# Substitutions in a minibinder against an M67 family metallopeptidase

A histidine sits at the end of a helix in the target, an M67 family metallopeptidase from a Chloroflexota bacterium. An 89-residue minibinder lays its first two strands against this side chain, while its other strands reach toward another target helix. All structures here are computed, and every statement about binding comes from calculation rather than experiment.

Target sequence: MSKLELPQVLVDEMVAHAREDLPNECCGVIGRAADGSLTLWRATNDEASPWRFNIPPQQVMHMDRAIDEGDWLVIYHSHVASEARPSPTDLRIARLHKGAAEWPYWVLVSLAEEPPSVRAWRIDEGDDADSVTPKEIDLLISDDSAERKRLDMTEVDGRPRVLETPL

Starting binder: SGFHITPFIFEGVRIRVYSSMDAEGNEPVQALIRLKSEEEALKILEDFMRKSEMLKDFEIIGAVTLPNEDDPDTVYVMFDARLKPEYRR

Structure prediction before any mutation:
Amino acid sequence: MSKLELPQVLVDEMVAHAREDLPNECCGVIGRAADGSLTLWRATNDEASPWRFNIPPQQVMHMDRAIDEGDWLVIYHSHVASEARPSPTDLRIARLHKGAAEWPYWVLVSLAEEPPSVRAWRIDEGDDADSVTPKEIDLLISDDSAERKRLDMTEVDGRPRVLETPL
Amino acid sequence: SGFHITPFIFEGVRIRVYSSMDAEGNEPVQALIRLKSEEEALKILEDFMRKSEMLKDFEIIGAVTLPNEDDPDTVYVMFDARLKPEYRR
């Protein structure tokens, strides 16, 4: 069944993140541990934001260790003035992943509407070599609890240090 | 614009591929592999990319190796890749 269930606290967190990062788009991830527990990480968004540059290797390794035997359940980002639908650029990035063993769901938050819209998508591999097809799915909201964190970059001895900061 | 992360299973090895779009419109790609050494990780990644319909036109431009504190017999290697110069437009 093509549906995604997320705790209300995480949906609210994605919307709050989108509002806080204005006028910039926000992004982050939700990881699912082997025991099924969910954790949302906000990516830090400042002028040195990793979303405008390559993600620092230590940050990627930290996120990967935090998931361990789990998986990335959701990748999310916001649109400031467009609908909560994958853009051509989003799909261009995704097409590089054809042949992957597993795909995360996408969640888009649009601030073009009030209240903000939140829509979930699965990305299907297309028949053409250079295409992927977004398929909207139902987003179901639960009462479950979940952890929320912020990835911070802090220098230690002149070197970046990735920390998880509770929200 | 966002980023995308997926796992690949290639010859029994998990390769986590990250892609994004930078401010200049390039498509940087990173690959995270856990294996016994950077040398083994590079060999697997080169073979994986060569056989990939989408990544065969990318070149590996760097690597960072970090110890695996959970298993000292393996290391984490993060590779950076980018589209080969002859394919950039």
């Amino acid at each position: 069944m093509s549906k995604l269930e997320l705790p209300q606290v995480l949906v609210d967190e994605m919307v709050a993140h989108a509002r806080e990062d204005l006028p910039n788009e926000c992004c982050g991830v939700i990881g699912r541990a082997a025991d099924g527990s969910l954790t949302l990480w906000r990516a830090t968004n400042d002028e040195a934001s990793p979303w405008r540059f390559n993600i620092p290797p230590q940050q990627v390794m930290h996120m990967d260790r935090a998931i361990d035997e789990g998986d990335w359940l959701v990748i999310y980002h916001s649109h400031v003035a467009s609908e909560a639908r994958p853009s051509p650029t989003d799909l261009r990035i995704a097409r590089l992943h054809k042949g992957a063993a597993e795909w995360p769901y996408w969640v888009l938050v649009s601030l073009a509407e009030e209240p903000p819209s939140v829509r979930a998508w699965r990305i299907d591999e297309g028949d053409d070599a250079d295409s992927v097809t977004p398929k909207e799915i139902d987003l179901l909201i639960s009462d479950d609890s979940a952890e929320r964190k912020r990835l911070d970059m802090t220098e230690v001895d002149g070197r970046p240090r990735v920390l998880e900061t509770p929200l | 614009s966002g980023f995308h992360i997926t796992p690949f299973i290639f010859e029994g090895v998990r390769i986590r591929v990250y892609s994004s779009m930078d401010a200049e419109g390039n498509e940087p790609v990173q690959a995270l592999i856990r294996l016994k050494s950077e040398e083994e990780a590079l060999k697997i990644l080169e073979d994986f990319m060569r056989k990939s319909e989408m990544l065969k036109d990318f070149e590996i431009i760097g690597a960072v190796t970090l110890p695996n504190e959970d298993d000292p017999d393996t290391v984490y290697v993060m590779f950076d890749a980018r589209l080969k110069p002859e394919y950039r437009r």

The histidine is target H97. Each step makes a substitution in the binder and compares the result with the parent, the best design so far.

## 1. T6->V

Predicted affinity decreases sharply with T6->V. In strand 1, the binder's threonine hydrogen-bonds to target H97 and rests against H97 and A100. Valine keeps the nonpolar contacts and adds target P104, but has no hydroxyl. Since the two side chains are similar in size, the lost hydrogen bond is the likely cause.

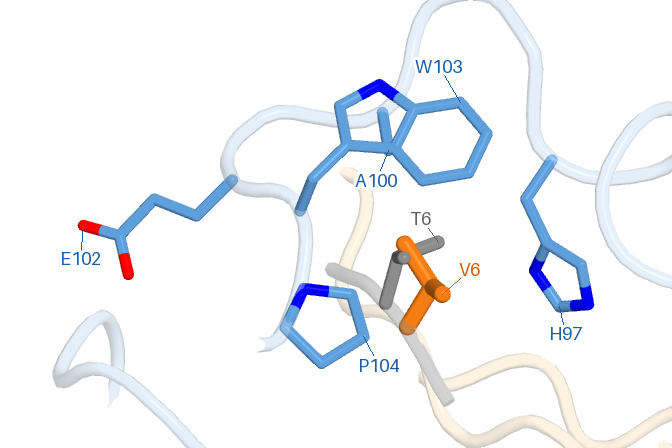
T6->V, with the old side chain in gray, the new one in orange, and target residues including H97, A100 and P104 in blue. Here and below, any dashes link polar atoms that lie close in one sampled model; a bond that most other predictions lack is treated as absent in the text.

## 2. F8->L

The calculation strongly disfavors F8->L. The binder's phenylalanine, also in strand 1, lies across target H97, G99 and A100, whereas leucine has no reliably predicted placement. A flat ring probably suits the backbone exposed by these small loop residues.

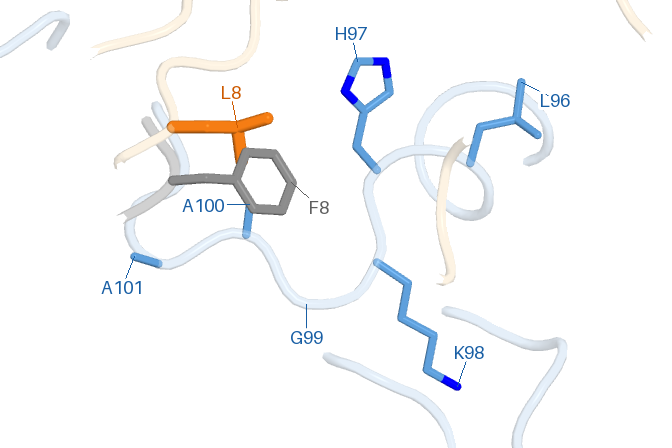
F8->L beside target H97, G99 and A100.

## 3. Y18->I

With Y18->I, predicted affinity increases, and this variant becomes the parent. Both side chains touch target V60 from strand 2, and binder F3 gains a contact with target A43. A compact aliphatic residue may suit the valine better, though the contacts do not settle this.

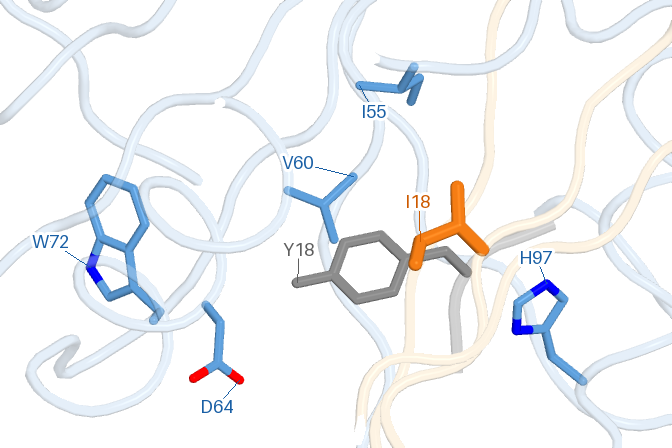
Y18->I with target I55, V60 and W72.

## 4. Q30->R

Q30->R leaves predicted affinity about the same, so the parent stays. Both residues hydrogen-bond from strand 3 to the backbone of target I55. Arginine also bonds to target N54 and reaches P57, while binder F3 trades target V29 and A43 for F53. These changes may offset one another.

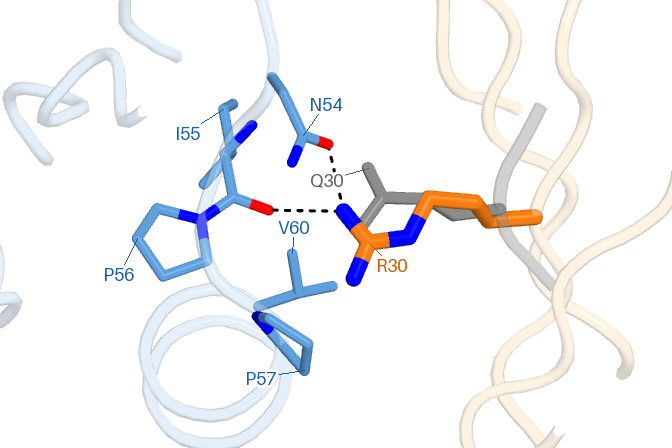
Q30->R near target N54, I55 and P57.

## 5. Y76->M

The calculation is indifferent to Y76->M, and tyrosine is retained. This strand 5 position exchanges contacts with target M61 and D64 for one with R65. Binder R14 also switches its salt bridge from target D64 to E69, suggesting rearrangement without net benefit.

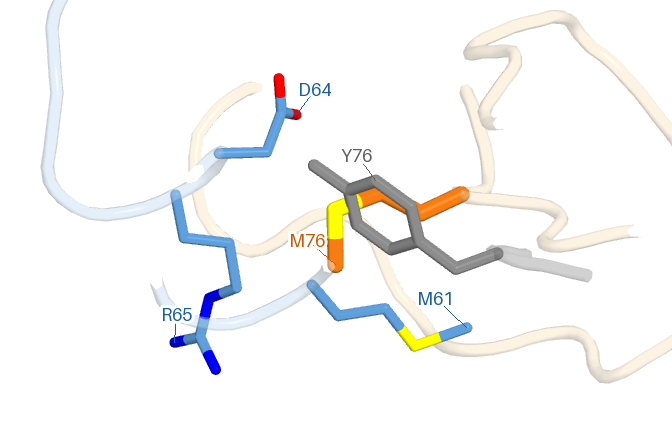
Y76->M facing target M61, D64 and R65.

## 6. E69->P

By the model, E69->P makes the design more likely to bind, and it is carried forward. The binder's loop glutamate has no lasting partner on the target, but proline sits against target M61 and R65. Its ring offers nonpolar surface and may also steady the loop.

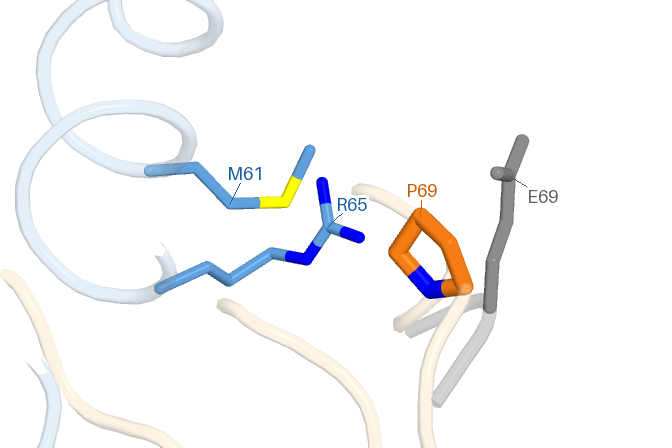
Binder E69->P beside target M61 and R65.

## 7. H4->I

Predicted affinity holds roughly level with H4->I, which is not kept. From strand 1, isoleucine preserves histidine's contacts with target I93, A94, H97, W103 and W106, losing the P104 contact and the hydrogen bond to W106. Filling this space appears to matter more than that bond.

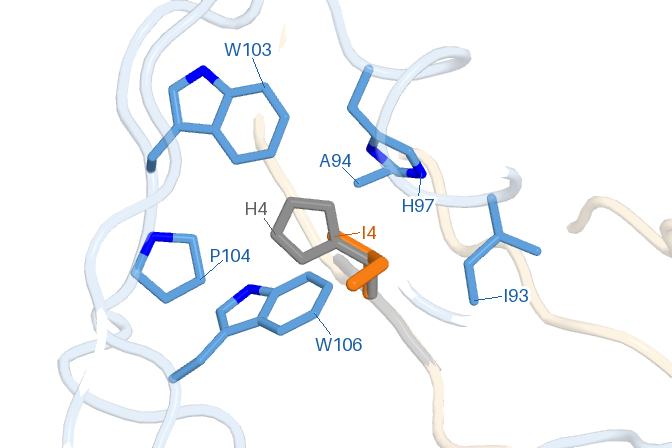
H4->I among target I93, H97, W103 and W106.

## 8. I61->L

I61->L is neither favored nor disfavored by the calculation, and the parent stands. Either isomer touches target W51 from strand 4, so the branching of this side chain seems unimportant.

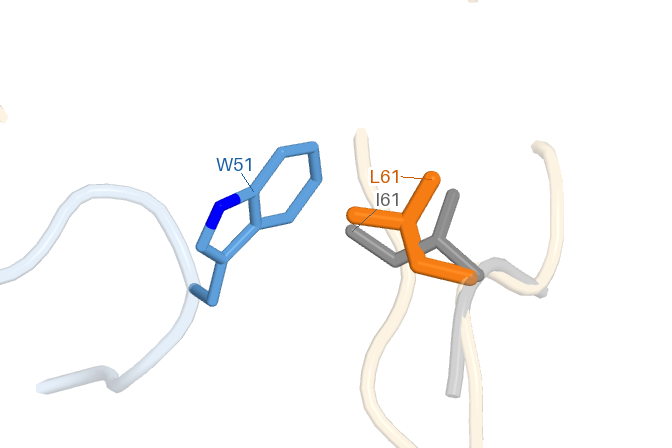
I61->L next to target W51.

## 9. T6->L

T6->L makes the design much less likely to bind, by the model. Leucine keeps threonine's neighbors and adds target P104, but gives up the hydrogen bond to H97. Binder F3 and H4 lose contacts too. As with valine, extra nonpolar contact apparently cannot replace the hydroxyl.

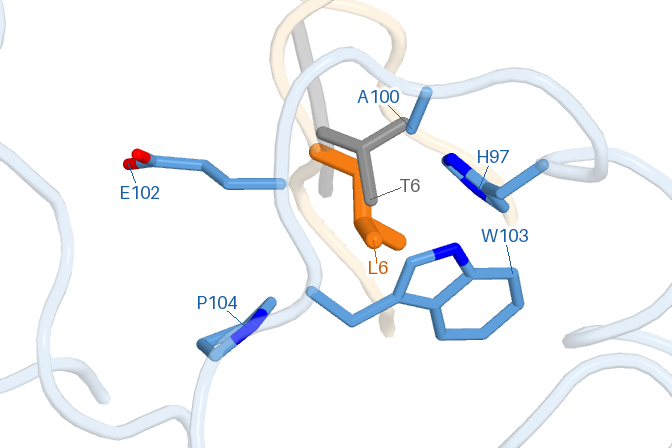
T6->L with target H97, A100, W103 and P104.

## 10. D22->T

Predicted affinity decreases with D22->T. Both loop residues touch target R52, but threonine lacks the negative charge that may complement the arginine. The salt bridge from binder E27 to target R95 also disappears, although step 8 loses it without evident cost.

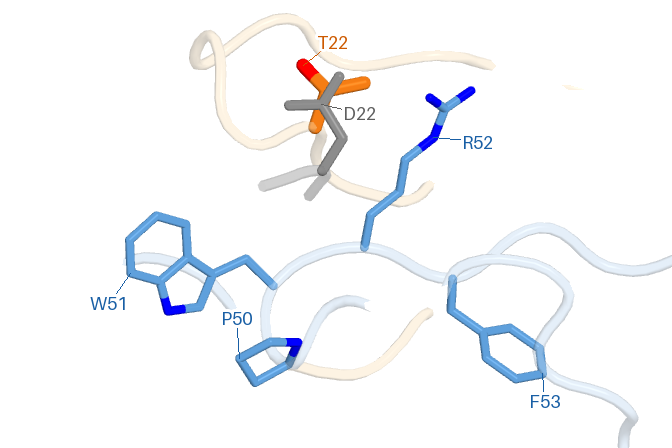
D22->T near target W51, R52 and F53.

## 11. P7->R

P7->R is disfavored by the calculation. Proline in strand 1 makes a backbone hydrogen bond with target A101 and touches E102. Arginine keeps that bond, adds others to the backbone of target G70 and E102, and forms a salt bridge with E102. These gains do not explain the result; losing proline's rigidity, or binder F8's contact with target K98, might.

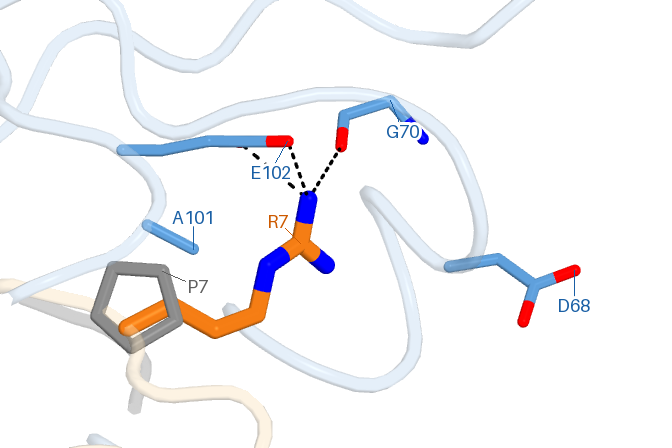
P7->R with target G70, A101 and E102.

## 12. S19->I

After S19->I, the model rates binding as less likely. Serine in strand 2 hydrogen-bonds to target H97 and the backbone of I93. Isoleucine touches both, along with target L96, but its side chain can make neither bond, which probably accounts for the decline.

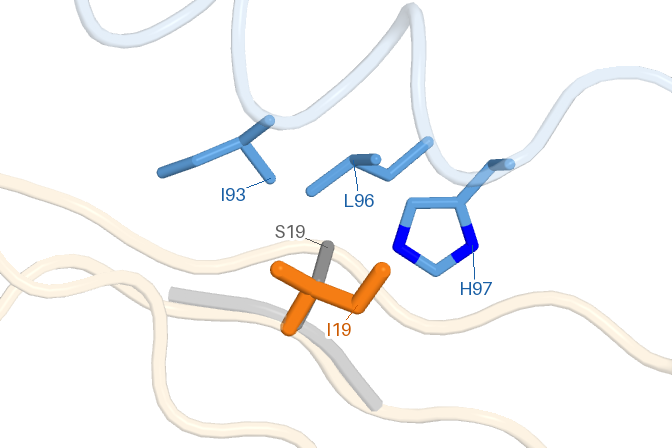
S19->I against target I93, L96 and H97.

## 13. R16->I

R16->I decreases predicted affinity. The strand 2 arginine forms a salt bridge with target D64 and leans on W72. Isoleucine touches both and target V60, but the charge pairing is gone and the binder shifts on the target. Either change could contribute.

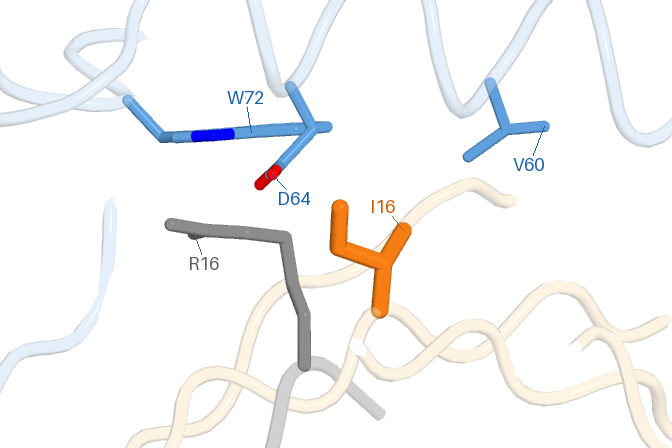
R16->I near target V60, D64 and W72.

## 14. P28->Y

P28->Y makes little difference to predicted affinity and is set aside. The loop proline only grazes target F53, while tyrosine lies against target R52. Binder F3, H4 and Q30 lose contacts, possibly cancelling any gain.

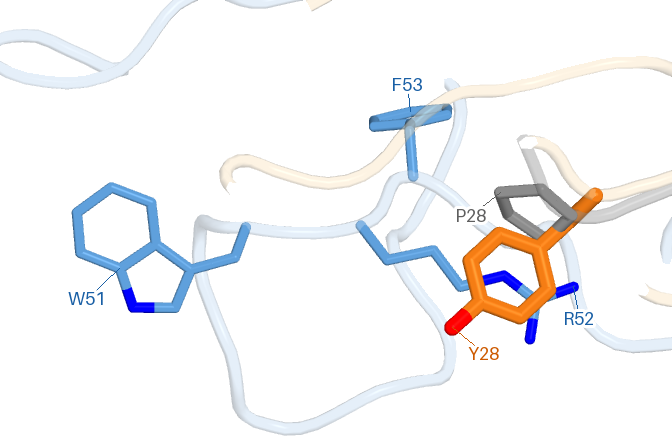
P28->Y beside target W51, R52 and F53.

## 15. F8->V

The calculation disfavors F8->V. Phenylalanine covers the target from H97 through A100, while valine holds no consistent contact. Together with step 2, this suggests that smaller aliphatic side chains cannot stand in for the ring.

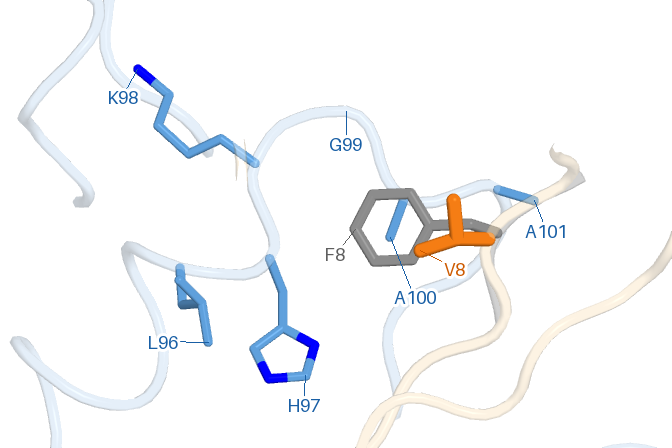
F8->V along target H97, K98, G99 and A100.

## 16. D80->Q

With D80->Q, the design is about as likely to bind, by the model, and aspartate stays. The strand 5 contact with target W51 becomes marginal, so it probably contributes little.

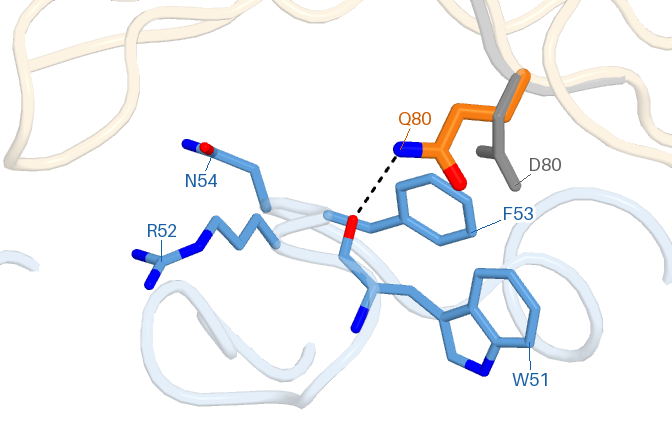
D80->Q near target W51 and R52.

## 17. E27->P

The calculation favors E27->P, which joins the parent. The loop glutamate forms salt bridges with target R92 and R95. Proline instead nestles against target L96, and the backbone of binder G25 gains a hydrogen bond to target R92. Exposed salt bridges compete with water, so a stiffer loop with these new contacts may be worth more.

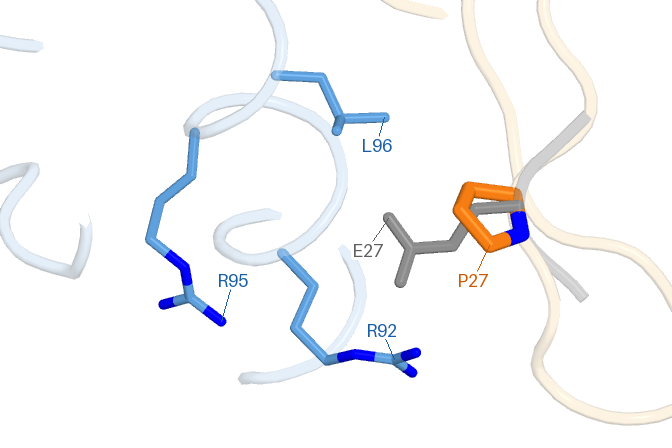
E27->P facing target R92, R95 and L96.

## 18. L66->Y

Predicted affinity is essentially unchanged by L66->Y, and leucine remains. Both residues meet target P57, Q58 and M61 from strand 4. The larger ring finds no new partner, and binder P69 loses touch with target M61.

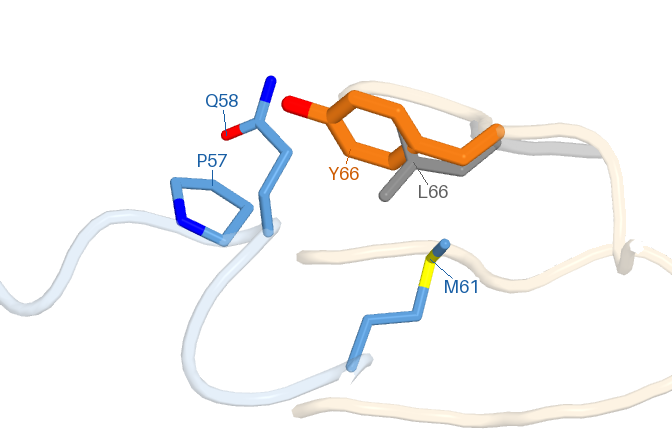
L66->Y against target P57, Q58 and M61.

## What this target wants from a binder

The best design combines Y18->I, E69->P and E27->P. The calculation strongly favors it over the start and predicts its interface with confidence.

Final binder: SGFHITPFIFEGVRIRVISSMDAEGNPPVQALIRLKSEEEALKILEDFMRKSEMLKDFEIIGAVTLPNPDDPDTVYVMFDARLKPEYRR

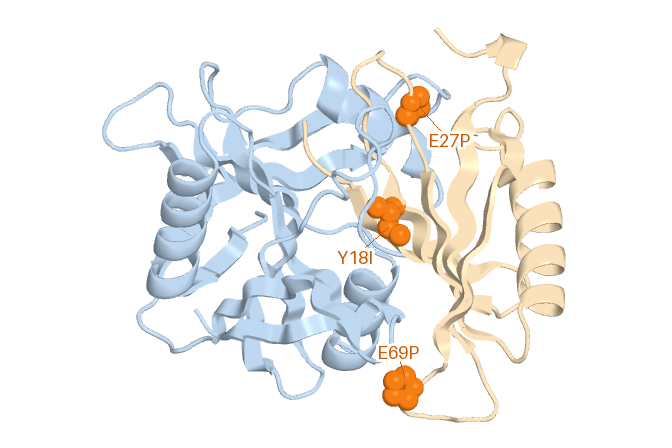
The final complex, with the target in pale blue, the binder in pale orange, and the side chains from Y18->I, E27->P and E69->P as orange spheres.

The predictions favor a closely fitted group around target H97: small hydrogen-bonding side chains at binder T6 and S19, and an aromatic ring at binder F8 covering the adjoining target loop. They also prefer proline at binder position 7, a positive charge at 16 opposite target D64, and aspartate at 22 near target R52.

Elsewhere, the model favors isoleucine over tyrosine at binder position 18, and loop prolines at 27 and 69 against the target's helices. Binder positions 4, 28, 30, 61, 66, 76 and 80 each tolerate the one alternative tried.

The changes to avoid, by these predictions, are aliphatic replacements at binder positions 6, 8, 16 and 19, arginine at 7 and threonine at 22. Several of these add contacts yet lower predicted affinity, so weigh what a substitution removes as carefully as what it adds.